# A helical minibinder against a VapC family toxin

The binder covers a mostly helical surface of a type II toxin-antitoxin system VapC family toxin from Methylococcaceae, where leucines, isoleucines and a phenylalanine lie among several glutamates. Binder helix 3 supplies most of the contacts, and helix 2 adds the rest. All structures and outcomes here are computed predictions rather than measurements, and real binding may differ.

Target sequence: MKMTVVLDASALLALLHNETGADKVEEALFNKAIISTINWTEVIQKAIANNINIENLDNELAEIGLSYIAFDKQQAHIAGSLWQQTKVLGLSLGDRACLALAIHLDSPVLTADKVWQQLDIGVSIQLIR

Starting binder: SREEEAEEEIAREEARDIEEEEQMDAEELPRELGIAIRRFRRHLARAAQGDPVEALWARKYFRKMLRLLQGIFKPAREALEAAQQ

Each mutant is made from, and compared with, the best design so far, called the incumbent.

## Helix 1 and the contacts near target F30 and E63

E13L, in binder helix 1, leaves predicted binding about the same. Neither the glutamate nor the leucine keeps up a contact with the target, so the added hydrophobic surface has no evident partner there. The starting design remains the incumbent.

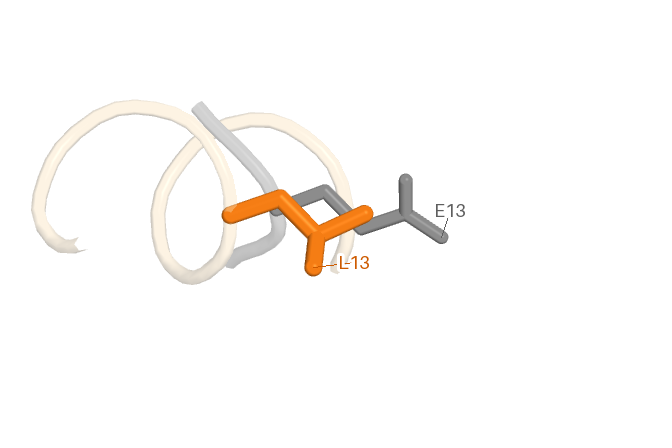
E13L is shown with the old side chain in gray and the new one in orange; target residues, blue in other close-ups, are too distant to be drawn. Only one of the repeated predictions is pictured each time, with dashes for its possible hydrogen bonds; a bond that most other predictions lack is treated as absent in the text.

With F62L, in helix 3, the modelled interface deteriorates. The binder's phenylalanine lies against target E26, L29, F30 and I64, whereas leucine reaches only F30 and I64. Hydrophobic character alone seems insufficient here, perhaps because a flat ring spans the patch better than a branched chain. F62 stays.

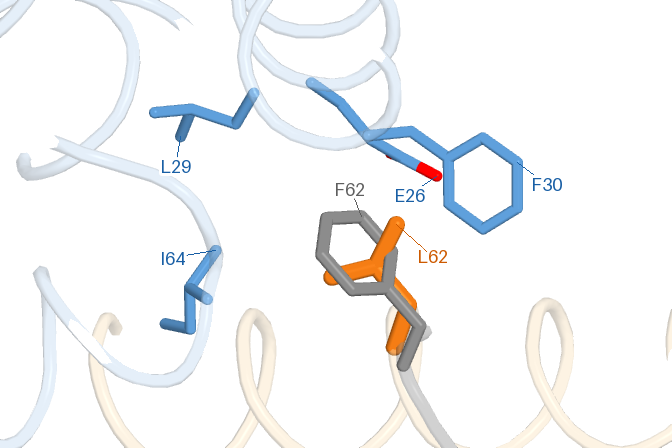
F62L is shown with target E26, L29, F30 and I64.

I37K, in helix 2, makes no appreciable difference to the modelled interface. Isoleucine rests against target E63, and lysine preserves that contact while forming salt bridges to E60 and E63. The attraction may only repay the cost of drawing charged groups out of water and restraining a flexible chain. The substitution is not kept.

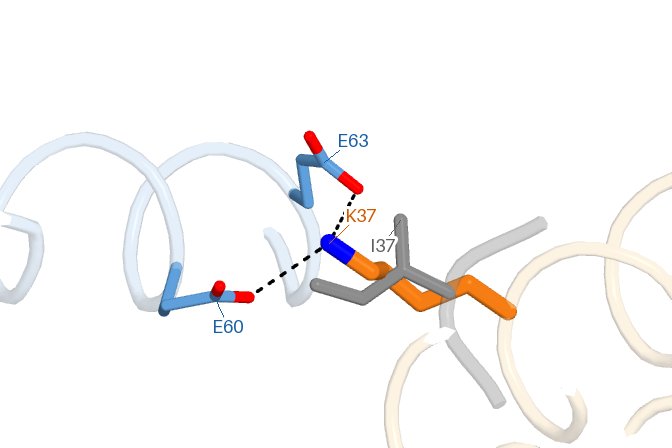
I37K appears beside target E60 and E63.

Predicted binding holds steady with R59K, in helix 3. Arginine forms a salt bridge with target E27 and leans on F30, while lysine retains only the F30 contact. Elsewhere, binder A76 picks up target I52 and binder F73 loses target L13. The bridge appears to contribute little, and the incumbent is unchanged.

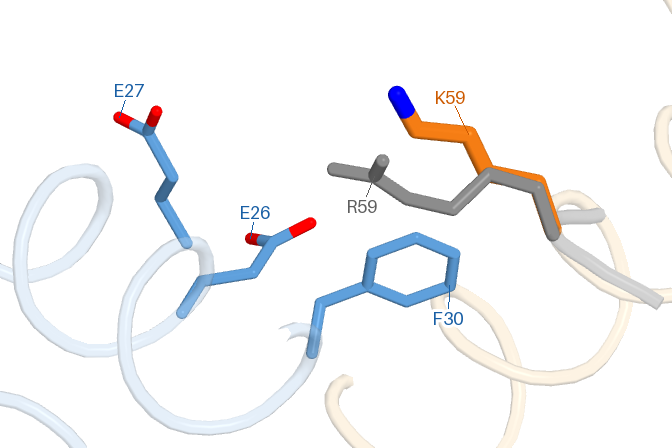
R59K is drawn with target E26, E27 and F30.

## Helix 2 beside target E60

P30E is predicted to strengthen binding. The proline has no persistent target contact, and the glutamate sits near the like charge of target E60, so the contacts do not explain the gain. One possibility is that helix 2 benefits from losing proline, which restricts the backbone and lacks an amide hydrogen. This mutant becomes the incumbent.

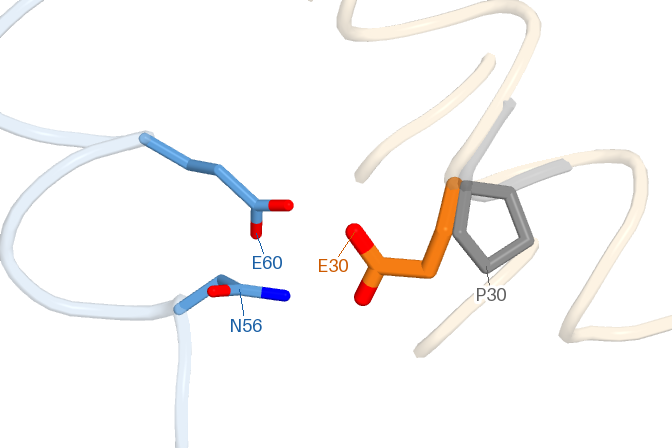
P30E is shown near target N56 and E60.

## Helix 3 around target E26, F30 and I64

The modelled interface deteriorates with F62S. Of the ring's partners, target E26, L29, F30 and I64, serine keeps only F30. Binder R59 also loses a salt bridge to target E26 and binder Q70 loses target L16, although binder I37 gains target E60. A small polar side chain probably leaves too much of the patch uncovered, and the substitution is dropped.

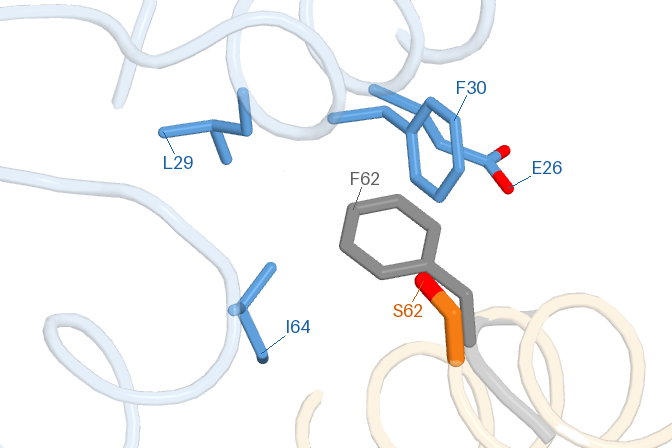
F62S appears among target E26, L29, F30 and I64.

R59E reverses a charge and has little effect on predicted binding. In the incumbent, the arginine pairs with target E26 and E27 and touches F30, whereas glutamate has no lasting contact. Together with the lysine mutant, this suggests that these interactions are dispensable, however complementary the charges look. R59 is retained.

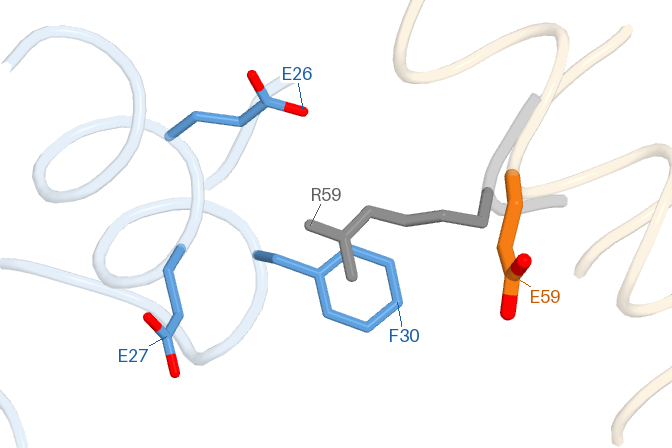
R59E is shown alongside target E26, E27 and F30.

F62H improves the modelled interface. Histidine keeps the contacts with target L29, F30 and I64, gives up the one with E26, and forms a hydrogen bond to the backbone of I64. Meanwhile, binder F40 gains target F30 and binder R59 loses its bridge to target E26. Unlike leucine or serine, histidine offers both a flat ring and a polar group, a combination that plausibly suits a hydrophobic patch with accessible backbone. The incumbent is now P30E+F62H.

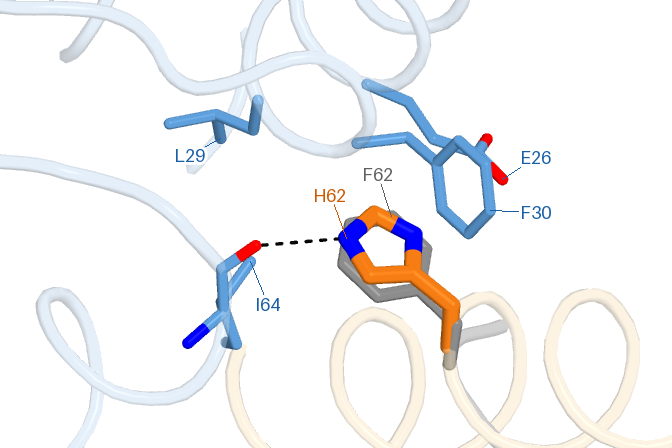
F62H is drawn with target E26, L29, F30 and I64.

One turn along helix 3, L66Y is predicted to weaken binding. Leucine touches target L15, E26 and I64; tyrosine keeps L15 and E26 but trades I64 for A22. A new hydrogen bond from binder Q70 to target N18 and a contact between binder P75 and target I52 do not compensate. The long aromatic side chain may be too bulky to settle toward I64, and it is not carried forward.

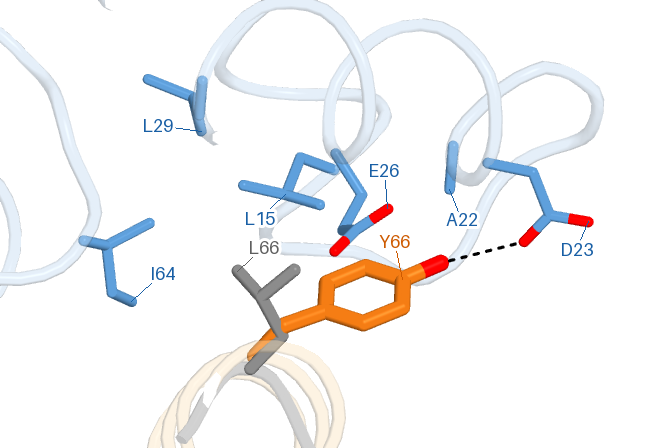
L66Y is shown with target L15, A22, D23, E26, L29 and I64.

With L66V, the modelled interface improves. Valine meets the same target residues as leucine, L15, E26 and I64, so no new partner accounts for the result. Given the tyrosine outcome, a reasonable inference is that space is limited and a compact hydrophobic group fits more easily. L66V joins the incumbent.

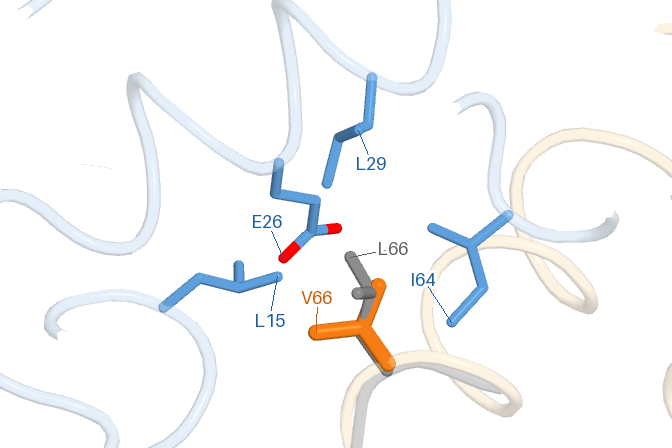
L66V appears among target L15, E26, L29 and I64.

## Helix 3 toward target L16 and I52

A76G leaves predicted binding essentially unchanged. Alanine and glycine both only graze target N50 and the loop residue I52, so removing the methyl group appears to cost little at this edge. The incumbent keeps A76.

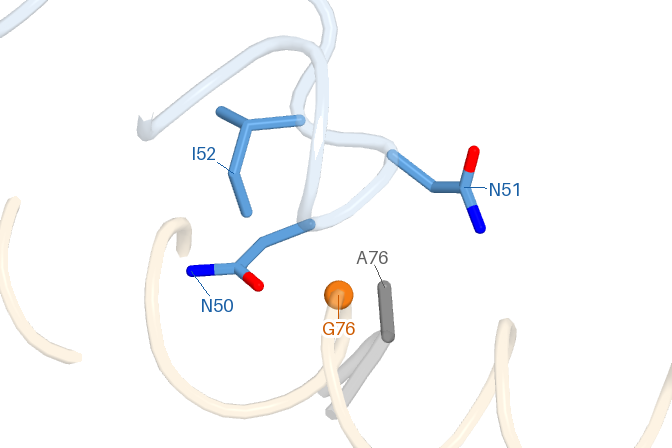
A76G is shown near target N50, N51 and I52.

L69K is predicted to weaken binding severely. The leucine sits in a hydrophobic cluster of target L16, L57, L61 and I64. With lysine, the binder cannot be placed reliably on the target, so its new contacts are unknown. The likely cause is the cost of burying a charge among nonpolar side chains. L69 stays.

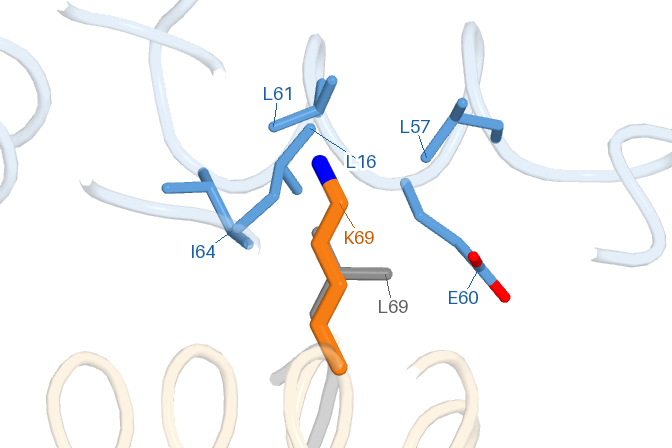
L69K is overlaid on the earlier design's pose, with target L16, L57, E60, L61 and I64.

The modelled interface improves with P75R. Neither residue holds a contact with the target, but binder A76 now meets target I52 and binder L80 meets target N50, while binder L69 loses target I64. The effect seems indirect: replacing proline may let the end of helix 3 lie closer to the target. Whether arginine itself matters is untested. The substitution is carried forward.

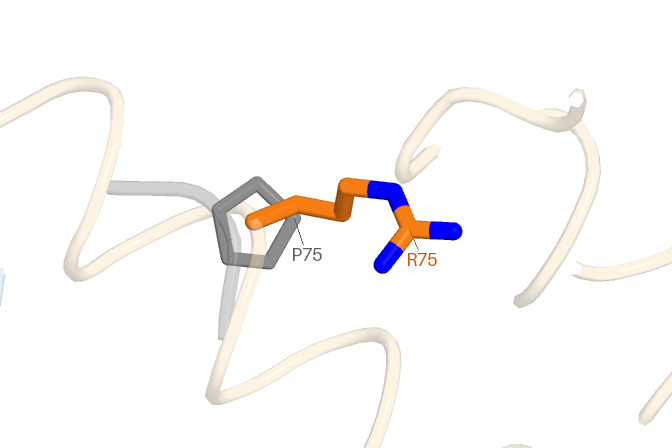
P75R is shown with no target residue close enough to be drawn.

## Helix 2 along target F30, E60 and E63

F40Y is about neutral for predicted binding. The binder's phenylalanine rests on target F30, whereas tyrosine only brushes F30 and E63. Loosening this aromatic contact carries no clear penalty, which suggests a supporting role. F40 remains.

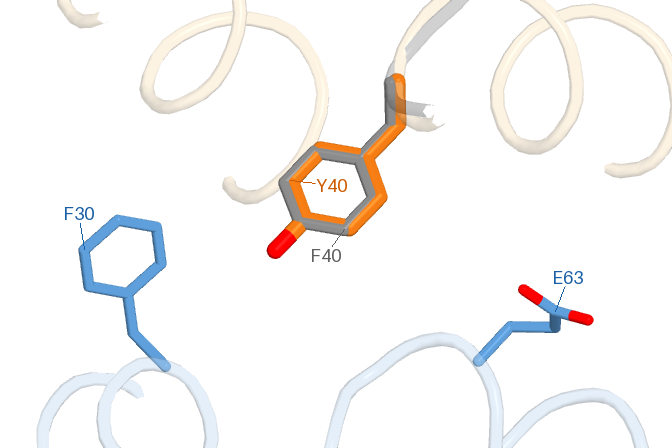
F40Y is drawn beside target F30 and E63.

With E30T, the modelled interface neither improves nor deteriorates. Threonine removes the negative charge near target E60 and makes no regular contact of its own. This fits the idea that the earlier gain comes from removing proline, and that any repulsion is minor. E30 stays in the incumbent.

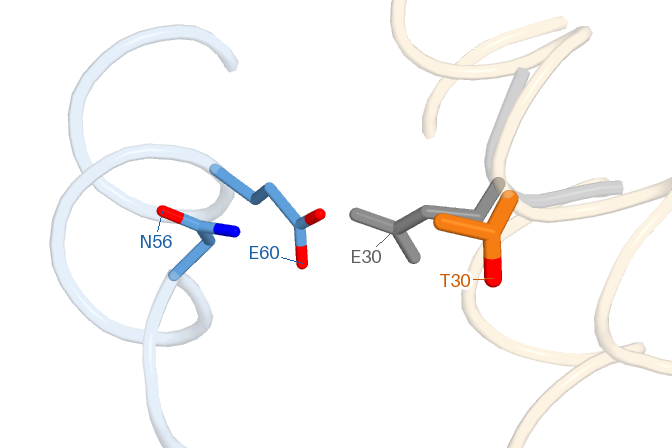
E30T appears near target N56 and E60.

## Helix 3 at the target's leucine cluster

L69V leaves predicted binding much as it is. In the incumbent, leucine touches target L16, L57 and L61, while valine touches I64 instead. The contacts alone do not explain why this costs so little. Set beside the lysine mutant, it suggests that nonpolar character matters more here than exact size. The substitution is not adopted.

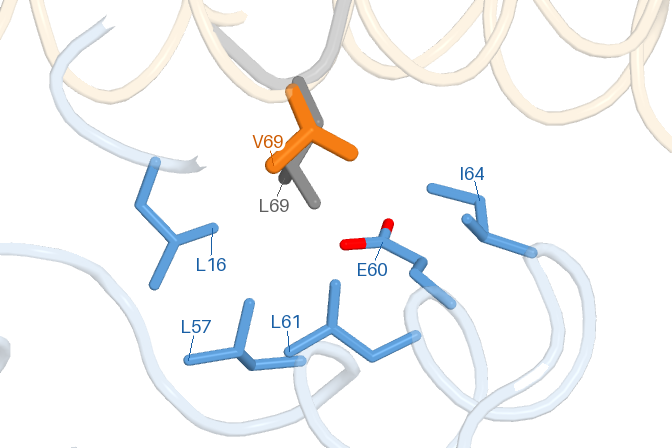
L69V is shown with target L16, L57, E60, L61 and I64.

## The whole interface

The best design overall is P30E+F62H+L66V+P75R, and its modelled interface is far better than that of the starting binder.

Final binder: SREEEAEEEIAREEARDIEEEEQMDAEELERELGIAIRRFRRHLARAAQGDPVEALWARKYHRKMVRLLQGIFKRAREALEAAQQ

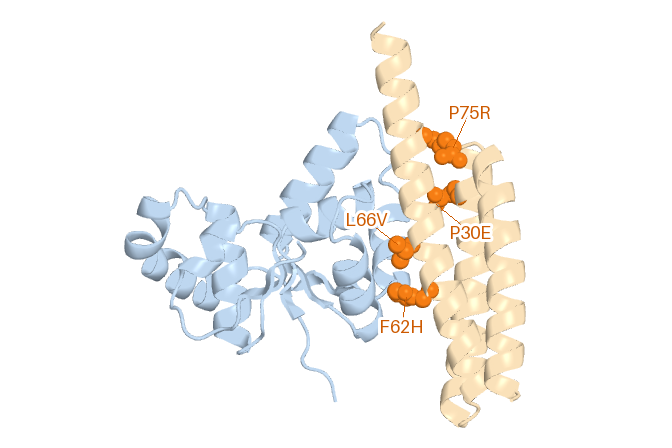
The final complex is shown with the target in pale blue, the binder in pale orange and the side chains that differ from the start as orange spheres.

The predictions favor a binder whose helix 3 covers the target's hydrophobic residues through positions 62, 66 and 69. Position 62 does best with a ring against target L29, F30 and I64, especially histidine with its hydrogen bond to the target backbone. Position 66 prefers compact valine beside target L15, E26 and I64, and position 69 accepts leucine or valine. Binder M65, Q70 and F73 extend this surface, and helix 2 adds L33 against target E60 and R41 paired with target E63, but alternatives at those positions are untested.

The predictions also favor replacing the prolines at binder positions 30 and 75, while salt bridges from positions 37 and 59 to the target's glutamates bring no clear benefit. They argue against leucine or serine at 62, a side chain as bulky as tyrosine at 66 and, most strongly, a charged residue such as lysine at 69.